User: The target is a DUF1016 N-terminal domain-containing protein from Capnocytophaga.

Target sequence: MKKEVTLQESLITDLRTLINEARNKVALIVNTEITLLYWHIGKRINEEVLGNQRAEYGKQIVSTLSTQLTKEYGRGFELRNLRRMMQFAELFPDFQIVAPLARQLSWSLNSPHEPSCTSNYRK

Starting minibinder: DDDISLLSDDQIMNINLLEMLLFAYVYIAKLNGESRESAEKKVEDYYIKFLKEDDDDDDDDDDDDANELYYRILRKVYRAALRVIKRLL

Co-folded model of the target and the binder:
Amino acid sequence: MKKEVTLQESLITDLRTLINEARNKVALIVNTEITLLYWHIGKRINEEVLGNQRAEYGKQIVSTLSTQLTKEYGRGFELRNLRRMMQFAELFPDFQIVAPLARQLSWSLNSPHEPSCTSNYRK
Amino acid sequence: DDDISLLSDDQIMNINLLEMLLFAYVYIAKLNGESRESAEKKVEDYYIKFLKEDDDDDDDDDDDDANELYYRILRKVYRAALRVIKRLL
Repeated sequence: MKKEVTLQESLITDLRTLINEARNKVALIVNTEITLLYWHIGKRINEEVLGNQRAEYGKQIVSTLSTQLTKEYGRGFELRNLRRMMQFAELFPDFQIVAPLARQLSWSLNSPHEPSCTSNYRK
Repeated sequence: DDDISLLSDDQIMNINLLEMLLFAYVYIAKLNGESRESAEKKVEDYYIKFLKEDDDDDDDDDDDDANELYYRILRKVYRAALRVIKRLL
């Protein structure tokens, strides 16, 4: 008469949790750094465009940057994505605000099991 | 159920950008004391605009399974932004 090991199911579940939590933590760190990169790209382009008051200059520089960055770093730097980075930096022009926010946003989405409300978790 | 290894680097970058911009609108709405309805409208309007820009991509050689997953994840990001609005506003 064989006893199947219920402990194996608990062990495998615990190991899955450990592996997934570590992977999520690494992904959160990477996402935070990527968010800050996109902000810095958008900020720097916005400063260049603002320094010139011509709308045509702004279109030309962003399109030229998109062509060069796409060639060097891939299609993710297509024109629409550069404009999205510029819009993000317009919404948050102050680095002191965006840096802690970038960490919170990535943490919120990459760790859905973390309590977001502290009213039910008291010691 | 959602295997993100199917997604291209471009699709992952687009998901990150949508997340950033939708949650930027949520945070600004909270700072400005906007109503829940106003914040939901701004998030919805941006999400629709984002989807229209992605539909203008003329490359139809993409994997159909990856595209289905991509748009499902975009929708999950949108719904997550709506949930945060309901909690915060």

All structures and binding changes discussed here are computed predictions, with no measurement to confirm them.

Is the binder with L88E predicted to be weaker or stronger?

Model: Stronger. Neither leucine nor glutamate at this position in the binder's third helix keeps a steady contact with the target. The pose shifts and binder Leu17 gains packing against target Met85, but no direct contact of the edited residue explains the gain. L88E becomes part of the parent sequence, the best design so far.

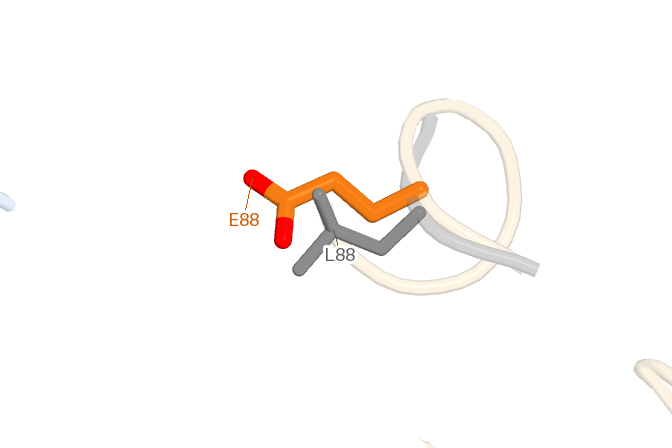
L88E, with the old side chain gray and the new one orange; target residues, otherwise blue, are too distant to be drawn. Dashes in these pictures mark polar contacts in a single prediction; the description keeps to bonds found in a majority of the models.

User: Describe the predicted binding consequence of the D2K/R87P variant.

Model: A large decline. Binder positions 2, in a loop, and 87, in the third helix, have no lasting target contacts before or after, yet the pose moves. Proline may disrupt the end of the helix, although its effect cannot be separated from the charge reversal at position 2. Neither edit is kept.

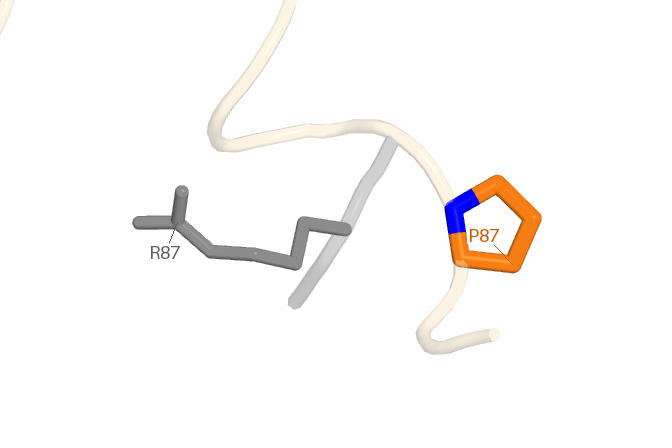
R87P, with the old binder laid onto the new pose and no target residue near enough to draw.

User: Does F50I/R87Q reduce the binder's predicted affinity for the target?

Model: Yes, it reduces it sharply. In the binder's second helix, Ile50 rests against target Arg84 as Phe50 does, while binder position 87 still has no steady partner. The pose shifts, and binder Glu53 loses its backbone hydrogen bond with target Arg80. The flat aromatic ring may support this region better than branched isoleucine, but either edit could be responsible, and both are dropped.

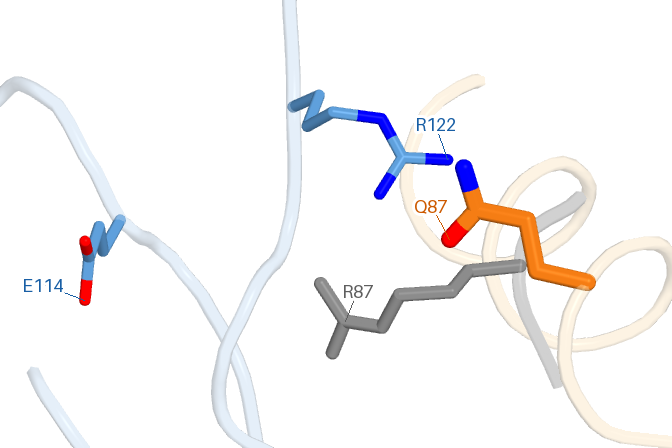
R87Q, shown with target Glu114 and Arg122.

User: What's the modelled binding outcome of A24G?

Model: A reduction. Ala24, in the binder's first helix, nestles against target Phe88 and Phe92, whereas glycine only grazes target Leu91 and Phe92, and the binder settles differently. Removing the methyl group probably leaves a hydrophobic gap and makes the helix more flexible. Alanine stays.

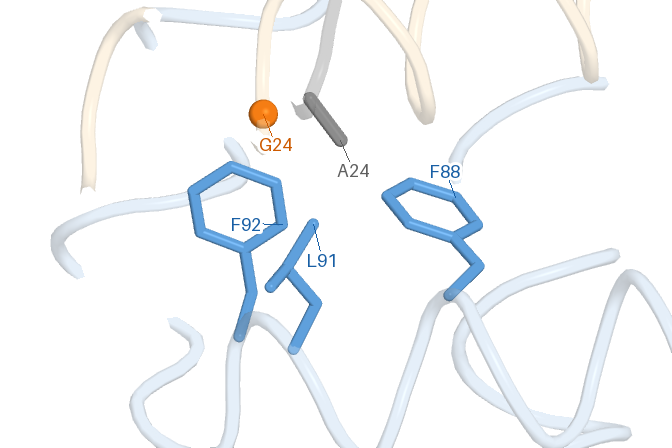
A24G beside target Phe88, Leu91 and Phe92.

User: Weaker or stronger in the predictions: the binder with N16Q?

Model: Stronger. Asn16, in the binder's first helix, only brushes target Ile34 and Tyr38. Glutamine hydrogen-bonds to target Tyr38 and packs against target Trp107, suggesting that its extra methylene supplies useful reach. The pose also adjusts, bringing binder Tyr27 against target Tyr121. N16Q joins L88E in the parent sequence.

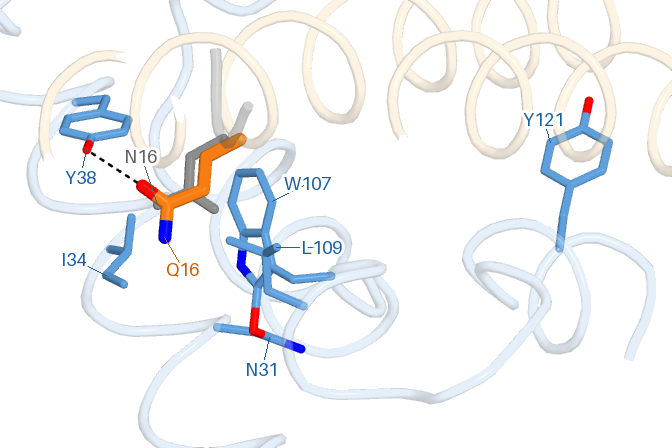
N16Q among target residues including Ile34, Tyr38 and Trp107.

User: What is the expected binding consequence of I73W?

Model: None. Isoleucine and tryptophan at this site in the binder's third helix both make only glancing contact with target Leu109. The larger ring apparently finds no extra surface to cover, so the parent sequence keeps isoleucine.

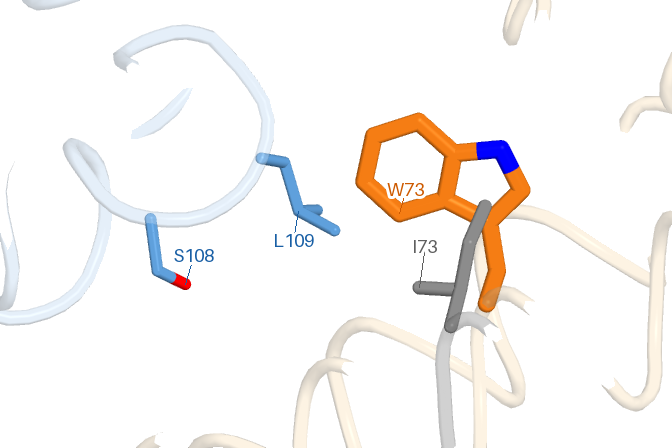
I73W near target Ser108 and Leu109.

User: Does D54M lower the computed affinity?

Model: No, it leaves it about as is. Asp54, in the binder's second helix, forms salt bridges with target Arg80 and Arg84, while methionine hardly reaches Arg80. The bridges seem dispensable, perhaps because neighboring acidic binder residues also serve these arginines. The edit is not carried forward.

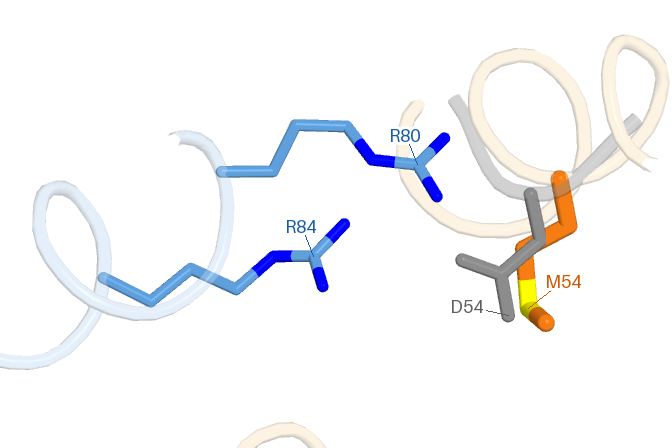
D54M with target Arg80 and Arg84.

User: What's the predicted binding outcome of L31Y?

Model: No meaningful shift. This position in the binder's first helix makes no persistent target contact with either side chain, which fits the lack of effect. Leucine remains.

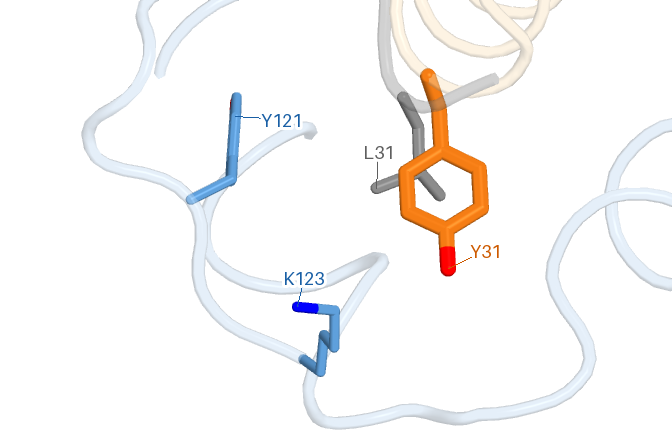
L31Y, shown with target Tyr121 and Lys123.

User: Is binding expected to be weaker or stronger with Q16Y?

Model: Neither. Binder Gln16 gives up its hydrogen bond to target Tyr38 and its contact with target Trp107. In a shifted pose, tyrosine hydrogen-bonds to target Asn31 and lies against that residue and target Ile34, Tyr38 and Leu109. It looks like an even exchange, and glutamine stays.

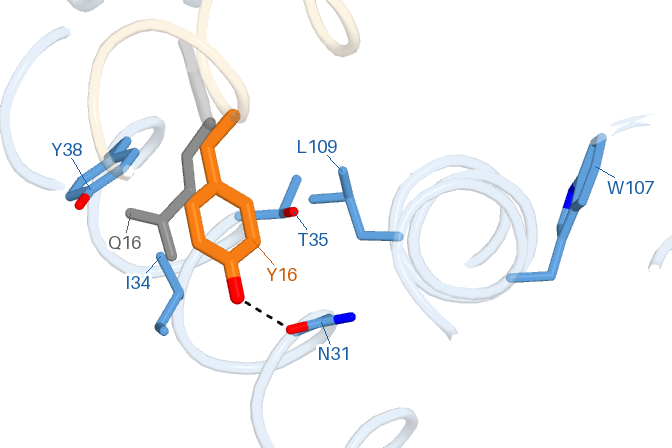
Q16Y among target residues including Asn31, Ile34, Tyr38 and Leu109.

User: Describe the modelled binding consequence of the L21V variant.

Model: Decline. Leu21, in the binder's first helix, fits against target Arg84, Gln87 and Phe88. Valine keeps Phe88 and picks up target Phe92 but loses the other two. It is shorter and less suited to a helix, so it probably fills this site less well. The parent sequence retains leucine.

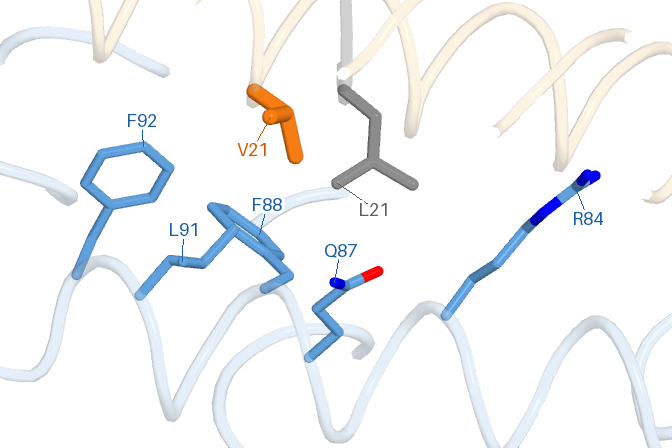
L21V with target Arg84, Gln87, Phe88, Leu91 and Phe92.

User: Does D1F/D54W reduce the predicted affinity?

Model: No, it stays much the same. At the binder's N-terminus, phenylalanine meets target Pro112, where aspartate has no steady partner. Binder Trp54 trades the aspartate's salt bridges for packing against target Glu78, Arg80 and Arg84. As with D54M, a charge at position 54 appears optional. Neither edit is adopted.

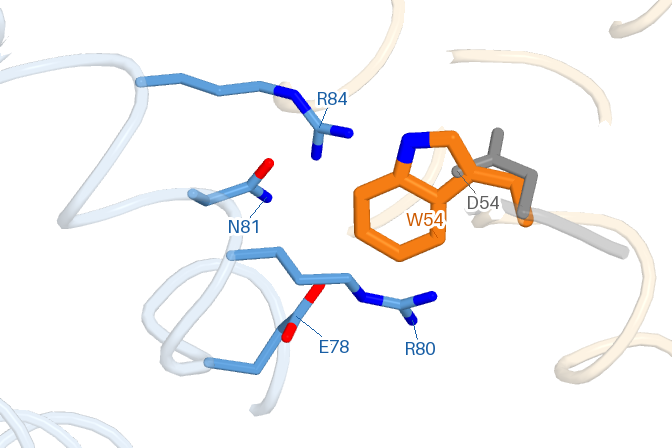
D54W beside target Glu78, Arg80, Asn81 and Arg84.

User: What's the computed binding outcome of E19D?

Model: No meaningful shift. Glu19, in the binder's first helix, leans on target Trp107, while the shorter aspartate only skims target Leu105 and Ser108. Glutamate's contact with the ring therefore seems to be worth little. The parent sequence is unchanged.

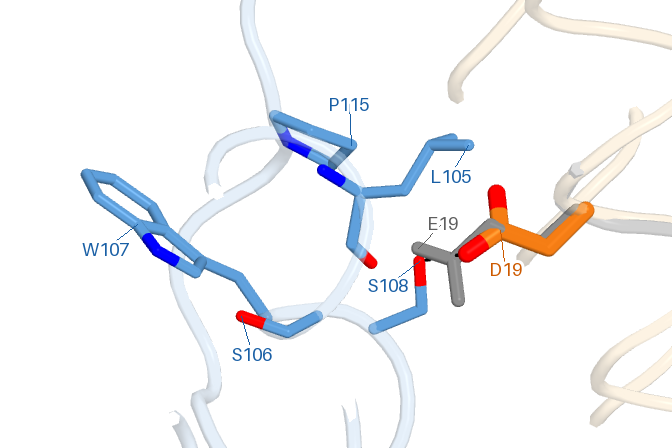
E19D near target residues including Leu105, Trp107 and Ser108.

User: Weaker or stronger, as modelled: the binder with F50D/E88N?

Model: Much weaker. Binder Asp50 replaces phenylalanine's packing against target Arg84 with a salt bridge, but binder Asp54 loses its own bridge to that arginine, and binder Glu53 loses its backbone hydrogen bond with target Arg80. Binder Asn88 also lacks glutamate's faint contact with target Thr118. Suspicion again falls on losing Phe50, though position 88 has already mattered on its own. Both edits are discarded.

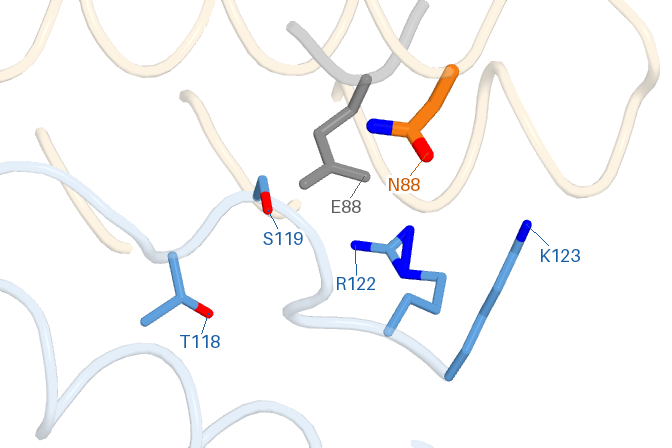
E88N with target Thr118, Ser119, Arg122 and Lys123.

User: Give the predicted binding consequence of Q16F.

Model: None. Binder Phe16 cannot make glutamine's hydrogen bond to target Tyr38 and leaves target Trp107, but it packs against target Asn31, Ile34, Tyr38 and Leu109. Since glutamine, tyrosine and phenylalanine fare alike and asparagine fares worse, reach probably matters more here than any particular hydrogen bond. Glutamine is retained.

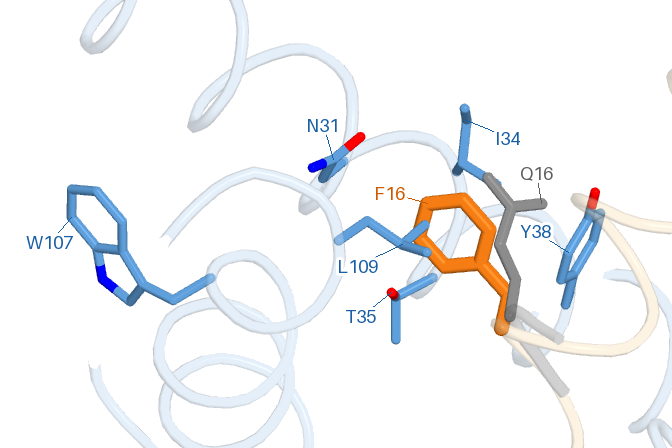
Q16F among target residues including Asn31, Ile34, Tyr38 and Leu109.

User: Is E53F/E88D expected to reduce affinity?

Model: Yes, by a large margin. Glu53, in the binder's second helix, has a salt bridge with target Arg84 and a backbone hydrogen bond with target Arg80. Phenylalanine instead lies against target Arg80, Arg83, Arg84 and Gln87, while binder Asp88 loses the light touch on target Thr118. The pose moves, and binder Gln16 loses its hydrogen bond to target Tyr38. Removing an acid from this basic patch is a plausible cause, but the edits are not separated. Neither is kept.

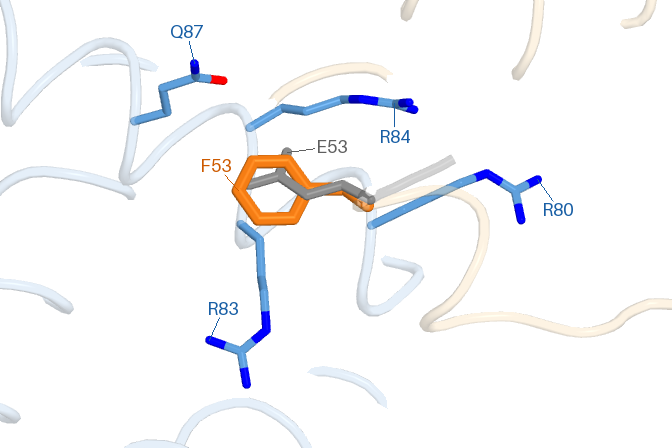
E53F, with the old binder laid onto the new pose, beside target Arg80, Arg83, Arg84 and Gln87.

User: What's the predicted binding outcome of M13L?

Model: A reduction. Met13, in the binder's first helix, sits against target Tyr38, Gly76 and Phe77. Leucine exchanges Phe77 for target Asn81 and Met85, and nearby binder Leu17 loses contact with target Tyr38 and Met85. Flexible, unbranched methionine may fit this site without disturbing its neighbor, and it stays.

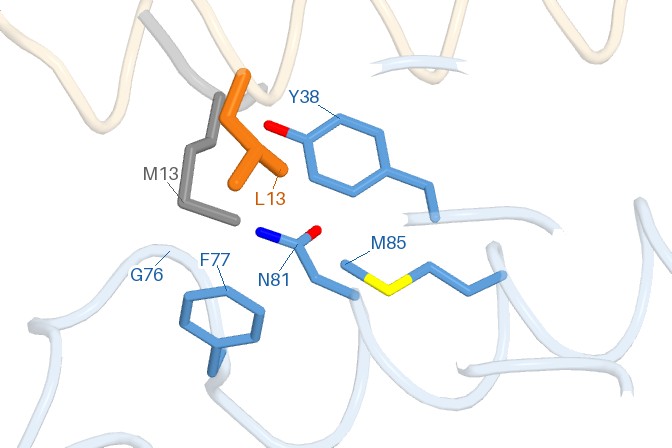
M13L with target Tyr38, Gly76, Phe77, Asn81 and Met85.

User: Does I4K make the computed binding weaker or stronger?

Model: Neither. In the binder's opening loop, both isoleucine and lysine rest on target Leu109. The hydrocarbon portion of lysine can presumably stand in for isoleucine. The edit is not taken up.

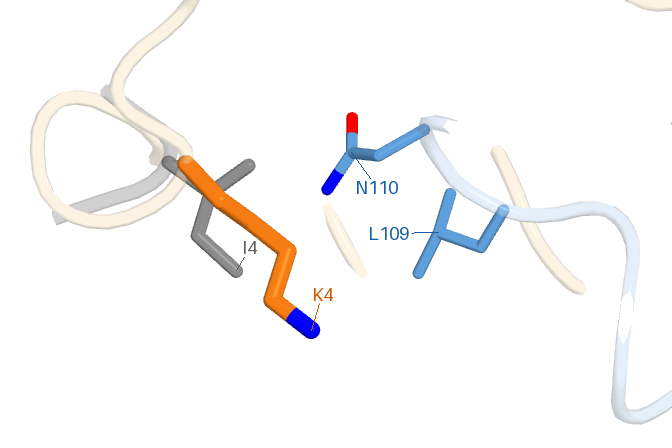
I4K next to target Leu109 and Asn110.

User: Describe the predicted binding consequence of the D10K/E19I variant.

Model: Improvement. Both sites are in the binder's first helix. Lys10 keeps aspartate's packing against target Arg75, adds target Gly76 and forms a salt bridge with target Glu78. Ile19 keeps glutamate's contact with target Trp107 and adds target Val30. Binder Gln16 also gains packing against target Ile29 and Val30 and a hydrogen bond to the Ile29 backbone. The new charge pair and the better hydrophobic match could each contribute, and both edits enter the parent sequence.

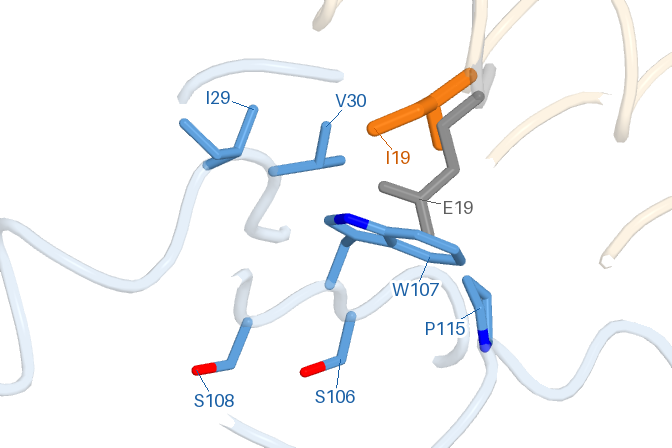
E19I among target residues including Ile29, Val30 and Trp107.

User: Does K30N reduce the modelled affinity?

Model: No, it leaves it essentially as is. Lys30, late in the binder's first helix, just grazes target Thr118. Asparagine packs against target Cys117 and hydrogen-bonds to its backbone, but that bond may merely replace one with water. Lysine stays.

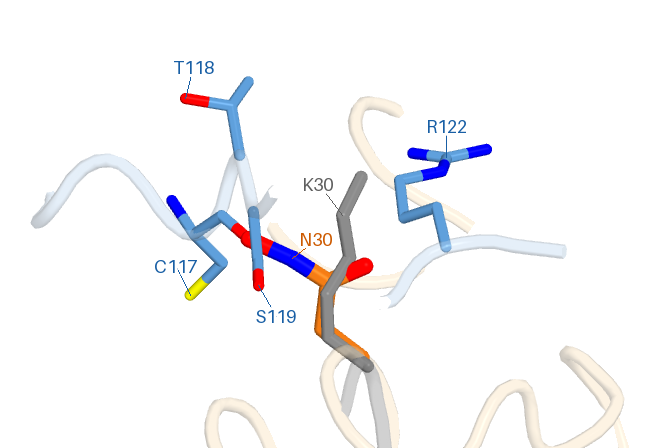
K30N with target Cys117, Thr118, Ser119 and Arg122.

User: Which design is best overall, and what does this target want from a binder?

Model: The best carries D10K/N16Q/E19I/L88E. It is predicted to bind far better than the starting design, and its interface is modelled with confidence.

Final sequence: DDDISLLSDKQIMNIQLLIMLLFAYVYIAKLNGESRESAEKKVEDYYIKFLKEDDDDDDDDDDDDANELYYRILRKVYRAALRVIKREL

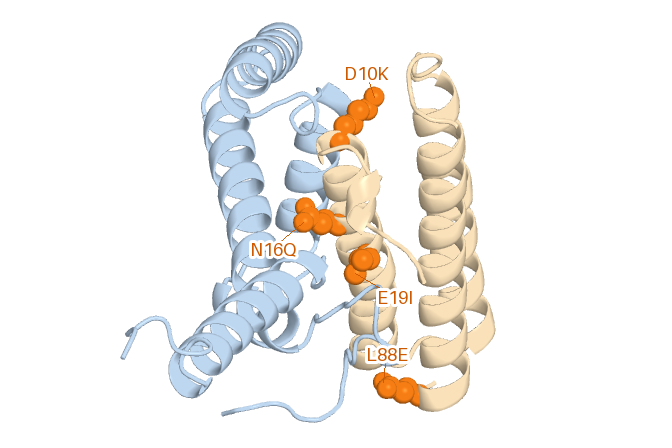
The final complex, with the target pale blue, the binder pale orange and the side chains that differ from the start as orange spheres.

The predictions favor an interface carried by a hydrophobic face on the binder's first helix. Binder Met13, Leu17 and Met20 gather around target Tyr38, while binder Leu21, Ala24, Tyr27 and Ile28 cover the patch around target Phe88, Leu91 and Phe92. Shape appears to matter here, since leucine at 13, valine at 21 and glycine at 24 each weaken predicted binding.

Along the same helix, they favor glutamine or an aromatic residue long enough to reach the target from position 16. They also favor, as a pair, lysine at 10 near target Glu78 and isoleucine at 19 against target Val30 and Trp107.

Facing target Arg80 and Arg84, the favored design has aromatic Phe50 and acidic Glu53, while binder position 54 tolerates uncharged replacements. At the binder's C-terminal end, Glu88 is preferred to leucine and hydrogen-bonds to target Thr118 in the final model. Replacing binder Phe50, Glu53, Arg87 or Glu88 is best avoided, with the caveat that the large predicted losses all come from paired edits. Extra bulk at binder positions 31 and 73 brings no predicted gain, so the predictions favor preserving the close fit of the first helix and matching the chemistry along its edges.